The target is a bacterial prevent-host-death protein, or possibly one domain of it. The site considered here spans two helical stretches and the loop between them.

Target sequence: MAKAKAEALELIKKLPDDVSTSAIMEELFFKQQVEKGLQDVAEGRVLTHAELKERMARWRKSAGR

The starting design was an 83-residue minibinder with three helices: KSPADIMSEEGRVIWISKIIINILMVLTEIEADVKKHGRASKDDRKLLNLIIKALEKARGYTIDEELKDSIDIQIDMAGILLQ

The predicted pose of the binder on its target:
Amino acid sequence: MAKAKAEALELIKKLPDDVSTSAIMEELFFKQQVEKGLQDVAEGRVLTHAELKERMARWRKSAGR
Amino acid sequence: KSPADIMSEEGRVIWISKIIINILMVLTEIEADVKKHGRASKDDRKLLNLIIKALEKARGYTIDEELKDSIDIQIDMAGILLQ
Repeated sequence: MAKAKAEALELIKKLPDDVSTSAIMEELFFKQQVEKGLQDVAEGRVLTHAELKERMARWRKSAGR
Repeated sequence: KSPADIMSEEGRVIWISKIIINILMVLTEIEADVKKHGRASKDDRKLLNLIIKALEKARGYTIDEELKDSIDIQIDMAGILLQ
């Protein structure tokens, strides 16, 4: 994995100069989720779309929805 | 370039699915906190707002309707926990 600091700096440099701090935080959070997901795929930890929908359906049923 | 910019739609569905699975785990932990304490903490609410924005961004990277429906459900989950 590349160093997190270097990758965060490169991401921020690509953003418009007028970007808000809130938007920067949103971009970094999204980047973190992408990286975690890609690592899971590379290590063979995958779920099908159907399995995801099944987990979501159980959650909705559990919450009375 | 992000993975979403250079991947096929099938590849985007796979990695977006992993993102929303990870987010579901976080939402599940916040839900337990809300059930225990009656409402989301200040830190939970900040995280829920970040989650909603991440889900909206992920939704924009795919044209798969079933995946978008799953994302919309998670956005609804986060909104319920914010109340």

All structures and outcomes here were predicted by computation, and none came from a binding measurement. Substitutions were made only in the binder, and each candidate was built on the current lead and compared with it.

## Candidate 1: positions 31 and 64

Glu31 in helix 1 was changed to His, and loop residue Asp64 to Ser. The starting design had no reliable placement on the target, so neither had assignable contacts. Predicted binding stayed about the same, and neither substitution was kept. His31 lay against target Trp59 and Ala63, while Ser64 made no consistent contact.

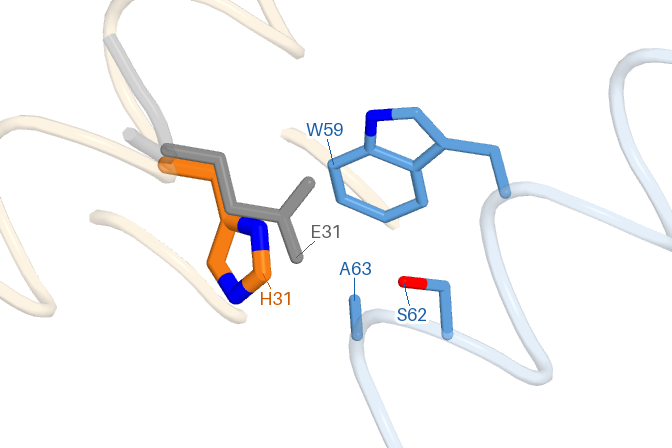
Binder Glu31 to His, with the old side chain in gray, the new one in orange, and target Trp59, Ser62 and Ala63 in blue. The close-ups each come from a single predicted structure, whose polar contacts are dashed; only those that persist from model to model count as bonds in the text.

## Candidate 2: position 73

In helix 3, Ile73, whose contacts were likewise undefined, was changed to Leu. The modelled interface was about as good as before, so the starting design remained the current lead. Leu73 touched target Met56 and Arg60, but exchanging similar hydrophobic side chains probably offered little new.

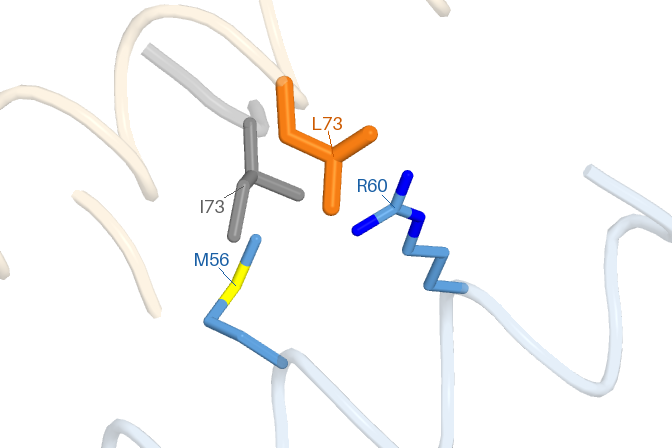
Binder Ile73 to Leu, with target Met56 and Arg60.

## Candidate 3: position 31

Glu31, still without defined contacts, was changed to Leu. Predicted binding was stronger, and this became the current lead. Leu31 nestled against target Trp59, Ser62 and Ala63. This largely nonpolar patch probably suited leucine better than a carboxylate, which is costly to take out of water, or the polar histidine tried earlier.

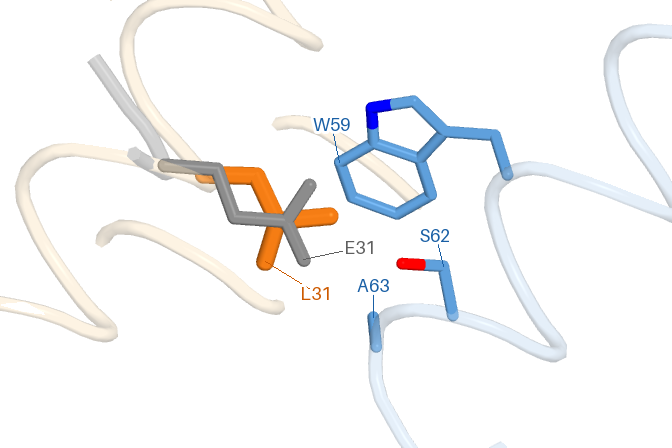
Binder Glu31 to Leu, with target Trp59, Ser62 and Ala63.

## Candidate 4: positions 18 and 50

Lys18 to Ile in helix 1 was paired with Leu50 to Trp in helix 2. Lys18 had touched target Gly37, Asp40, Val41, Arg45 and Val46, hydrogen bonding to the Arg45 backbone. Leu50 had rested on target Met25, Glu26 and Phe29.

The modelled interface deteriorated, and the pair was dropped. Ile18 lost target Arg45, Trp50 lost target Glu26, and binder Ile14 came away from target Val41. Either the missing hydrogen bond or the bulky indole could have been responsible.

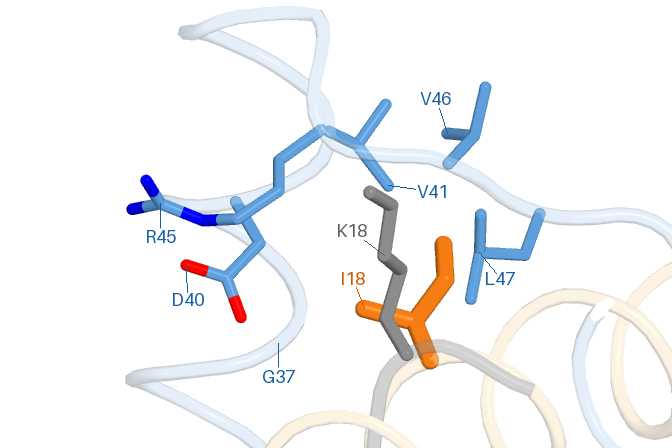
Binder Lys18 to Ile, with target Gly37, Asp40, Val41, Arg45 and Val46.

## Candidate 5: position 57

Lys57 in helix 2 was changed to Ala. It had formed a salt bridge with target Glu27 and lain against Phe30. Predicted binding was far weaker, so the lysine stayed. The binder could no longer be placed reliably, suggesting that the positive charge, the long hydrocarbon stem or both helped anchor it.

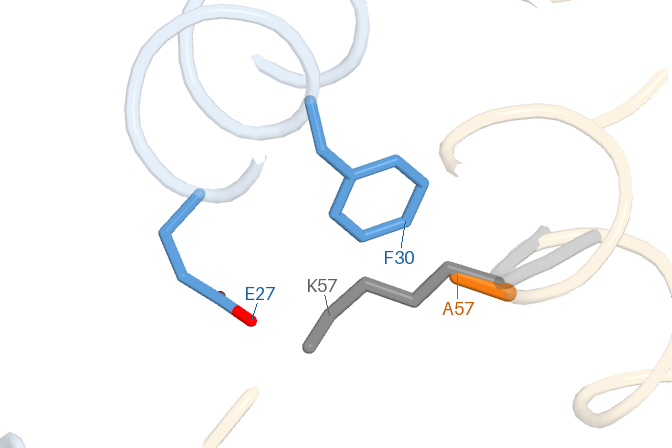
Binder Lys57 to Ala, with target Glu27 and Phe30.

## Candidate 6: positions 17 and 73

Ser17 to Thr in helix 1 came with Ile73 to Glu. Ser17 had only grazed target His49, and Ile73 had contacted target Met56. The modelled interface improved greatly, and both substitutions were carried forward.

Thr17 met target Leu52, plausibly through its extra methyl group. Glu73 kept the Met56 contact and formed a salt bridge with target Arg60. Elsewhere, binder Ile21 gained target Leu52, and binder Ser70 gained target Met56. Binder Lys18 traded its hydrogen bond to target Arg45 and contact with Val46 for a salt bridge to Asp40, while binder Asp69 lost its bridge to target Lys53. Packing and charge pairing may both have helped, but neither substitution was tested alone.

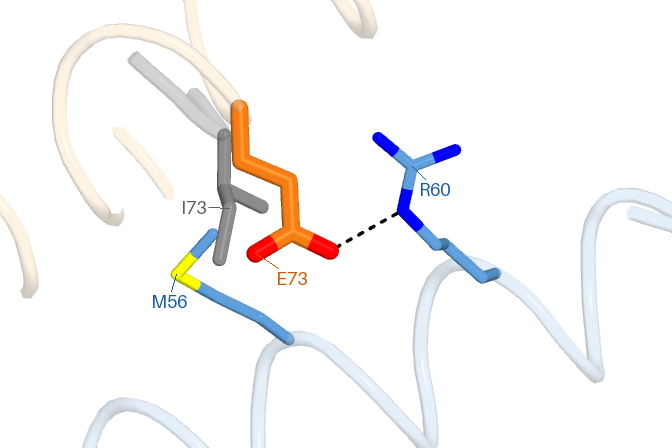
Binder Ile73 to Glu, with target Met56 and Arg60.

## Candidate 7: positions 24 and 77

Leu24 in helix 1 was changed to His, and Met77 in helix 3 to Arg. Both had touched target Trp59, and Leu24 had also reached target Arg55 and Met56. Predicted binding became far weaker, and neither was retained.

His24 lost target Met56. Arg77 touched target Met56 and Trp59 and hydrogen bonded to the Met56 backbone, but brought its positive charge near target Arg60. Added polarity in a hydrophobic cluster, charge repulsion or both probably outweighed the gains, which included a hydrogen bond from binder Thr28 to target Trp59.

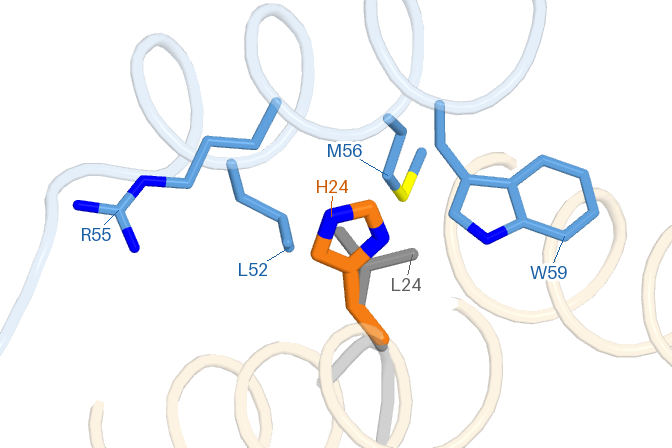
Binder Leu24 to His, with target Leu52, Arg55, Met56 and Trp59.

## Candidate 8: positions 18 and 28

Lys18 to Ala was combined with Thr28 to Val, both in helix 1. Lys18 had paired with target Asp40 and touched Arg45, while Thr28 had just brushed target Trp59. There was little change in predicted binding, and the current lead stood.

Ala18 sat against target Gly37, and Val28 against target Trp59. Among other shifts, binder Asn22 moved its hydrogen bond from target Asp40 to Gln33. Gains and losses may have cancelled.

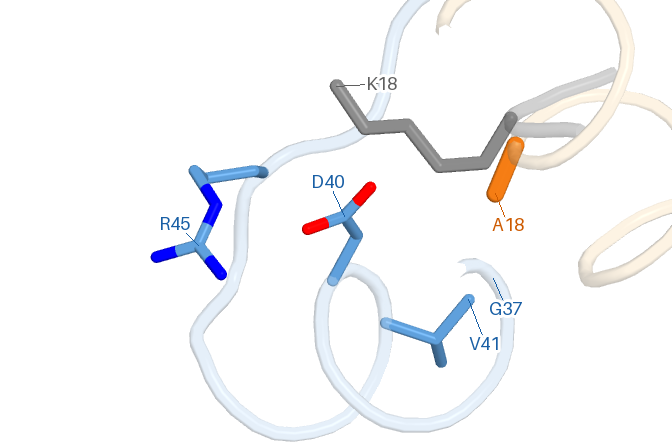
Binder Lys18 to Ala, with target Gly37, Asp40, Val41 and Arg45.

## Candidate 9: positions 19 and 73

Ile19 in helix 1 was changed to Gln, and Glu73 to Arg. Ile19 had leaned on target Gln33 and Val34, while Glu73 had touched target Met56 and paired with Arg60. The modelled interface deteriorated sharply, and the candidate was set aside. No dependable binding geometry remained. Lost hydrophobic packing and repulsion from target Arg60 were both plausible causes.

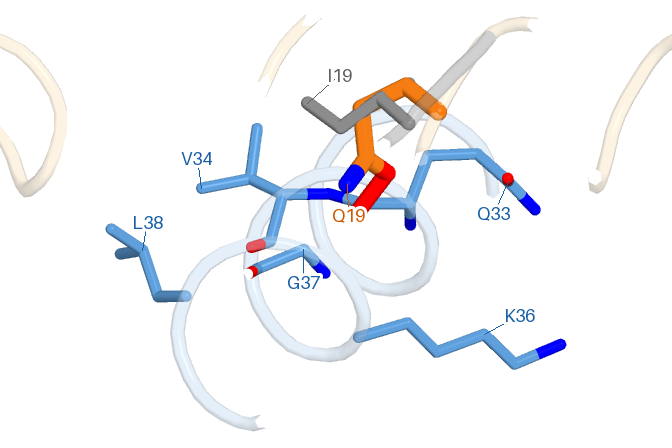
Binder Ile19 to Gln, with target Gln33, Val34, Lys36, Gly37 and Leu38.

## Candidate 10: positions 18 and 57

Lys18 to Ala was tried with Lys57 to Arg. These lysines had formed salt bridges with target Asp40 and Glu27, respectively. Predicted binding held roughly level, and the pair was not adopted. Ala18 again met target Gly37, while Arg57 preserved the contacts with target Glu27 and Phe30. Arginine apparently could stand in at position 57, and the salt bridge at 18 seemed dispensable.

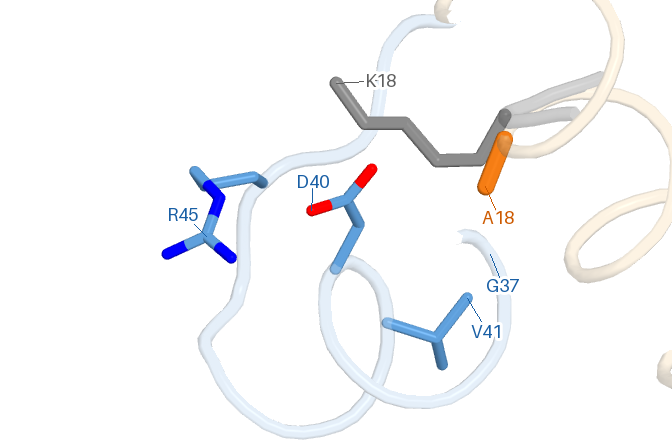
Binder Lys18 to Ala, shown beside target Gly37, Asp40, Val41 and Arg45.

## Candidate 11: positions 18 and 31

Lys18 was changed to Glu, and Leu31 to Ser. Lys18 had contacted target Asp40 and Arg45, and Leu31 had covered target Trp59, Ser62 and Ala63. The result was far weaker predicted binding, leaving the current lead in place.

Glu18 hydrogen bonded to the backbone of target Leu47 but put a negative charge beside Asp40. Ser31 retained only target Trp59, and binder Lys35 lost a hydrogen bond to target Ser62. Repulsion and reduced packing could each have contributed.

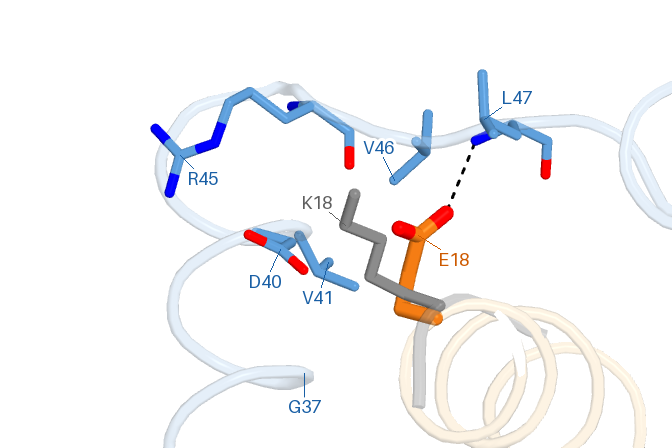
Binder Lys18 to Glu, with target Gly37, Asp40, Arg45, Val46 and Leu47.

## Candidate 12: position 67

Leu67 in helix 3, which had made only glancing contact with target His49, was changed to Met. Predicted binding was weaker, and leucine was kept. Met67 actually engaged His49 more fully, so the contacts did not explain the result.

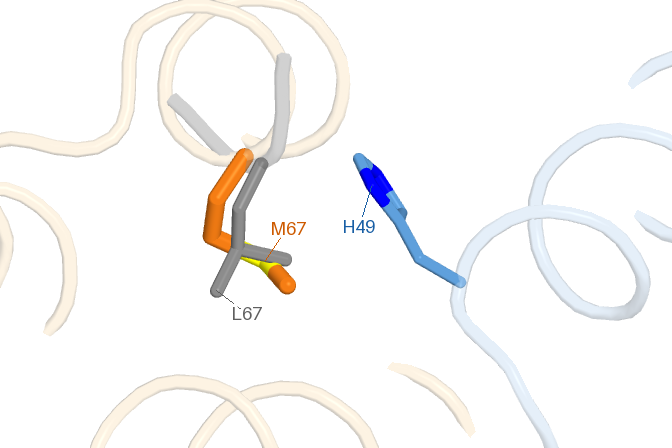
Binder Leu67 to Met, with target His49.

## Candidate 13: positions 24 and 67

Leu24 to Lys accompanied Leu67 to Phe. Leu24 had sat among target Arg55, Met56 and Trp59, and Leu67 at the edge of target His49. The modelled interface deteriorated severely, and both were discarded. The binder had no reliable placement. A lysine in a hydrophobic cluster beside target Arg55 was a likely cause, though the larger ring at 67 may also have mattered.

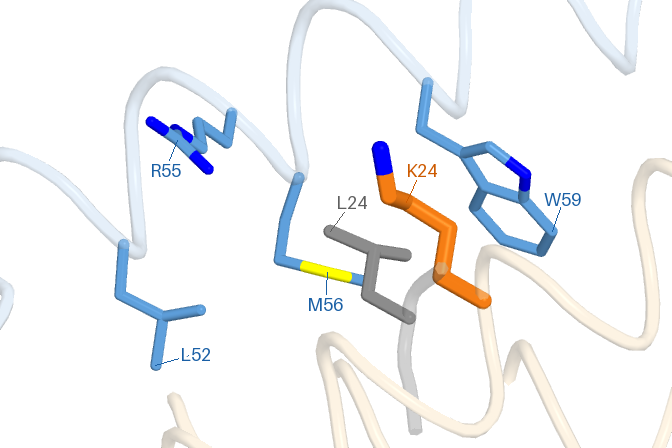
Binder Leu24 to Lys, with target Leu52, Arg55, Met56 and Trp59.

## Candidate 14: position 81

Leu81, which had rested on target Trp59 from the end of helix 3, was changed to Tyr. This gave weaker predicted binding and was not kept. Tyr81 still touched Trp59, and binder Ile23 gained target Gln33. However, binder Lys35 lost a hydrogen bond to target Ser62, and binder Gln74 lost target Met56. The larger side chain may have shifted the fit.

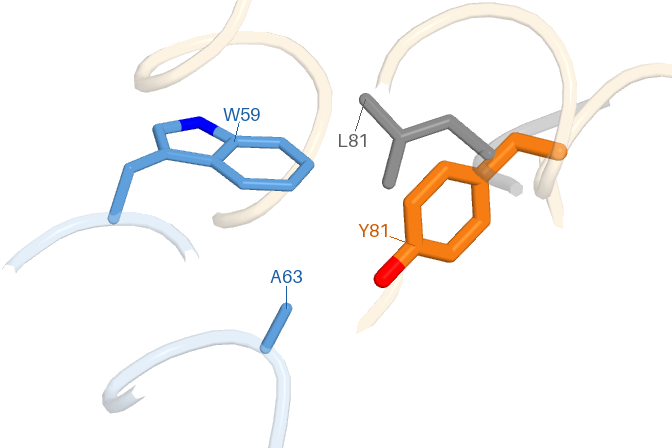
Binder Leu81 to Tyr, with target Trp59 and Ala63.

## Candidate 15: position 20

Ile20 in helix 1, which had contacted target Leu52, was changed to Met. The modelled interface improved, making this the current lead. Met20 kept the same partner, while binder Met7, Leu67 and Met77 gained contacts with target Leu38, His49 and Arg60, respectively. Binder Ser70 and Gln74 lost target Met56. The flexible, unbranched methionine may have let the helices settle more favorably.

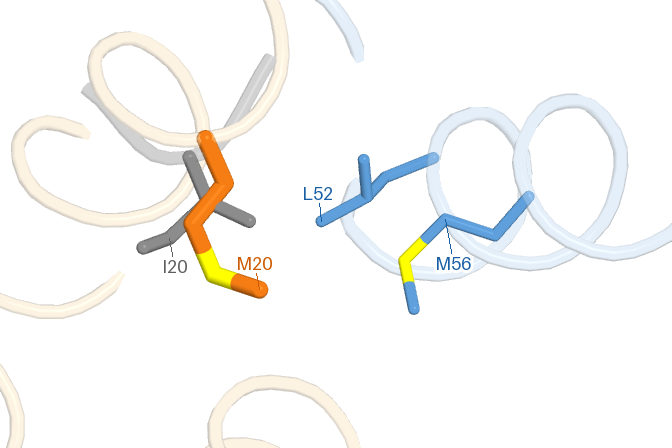
Binder Ile20 to Met, with target Leu52 and Met56.

## Candidate 16: positions 1 and 21

Lys1 to Ser at the N-terminus was paired with Ile21 to Met in helix 1. Lys1 had lacked a consistent partner, and Ile21 had touched target Leu47 and Leu52. Predicted binding was stronger, and both were kept.

Ser1 only skimmed target Lys14, whereas Met21 held the earlier contacts and reached target Arg55. Binder Thr17 gained target Leu47, and binder Lys18 lost its salt bridge to target Asp40. Methionine's longer reach was a plausible contributor, but the two substitutions were not separated.

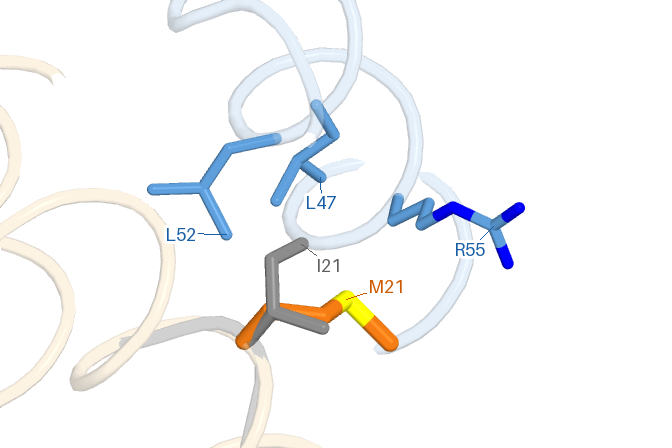
Binder Ile21 to Met, with target Leu47, Leu52 and Arg55.

## The best design and what the predictions favor

Candidate 16 was the best overall, with far stronger predicted binding than the start and a confidently modelled interface. It carried Lys1 to Ser, Ser17 to Thr, Ile20 to Met, Ile21 to Met, Glu31 to Leu and Ile73 to Glu.

Final sequence: SSPADIMSEEGRVIWITKIMMNILMVLTEILADVKKHGRASKDDRKLLNLIIKALEKARGYTIDEELKDSIDEQIDMAGILLQ

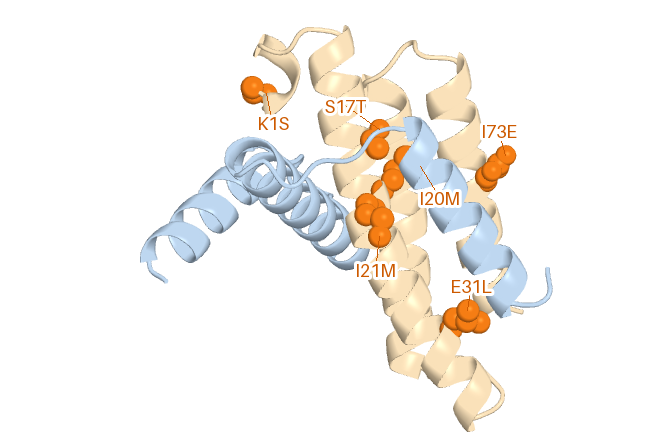
The whole final complex, with the target in pale blue, the binder in pale orange, and side chains that differ from the start as orange spheres.

The predictions favored a hydrophobic face against the target helix bearing Leu52, Met56 and Trp59. On the binder, that meant methionine at 20, 21 and 77 and leucine at 24, 31 and 81, with Thr17 alongside. Single substitutions supported the choices at 20, 31 and 81, while the rest came from pairs. On the target's other helical stretch, binder Ile19 and Leu50 supplied nonpolar contacts to target Val34 and Phe29, respectively.

They also favored a long, positive side chain at binder position 57, facing target Glu27 and Phe30. Glutamate at 73, near target Arg60, was part of a large predicted gain, although the final model showed only its contact with target Met56. Binder position 18 appeared to accept lysine or alanine.

The modelled results argued against shortening binder Lys57 to alanine, or placing tyrosine at 81 or methionine at 67. Paired substitutions, less conclusively, argued against polar side chains at binder positions 19, 24 and 31, and against like charges beside target Asp40 or Arg60.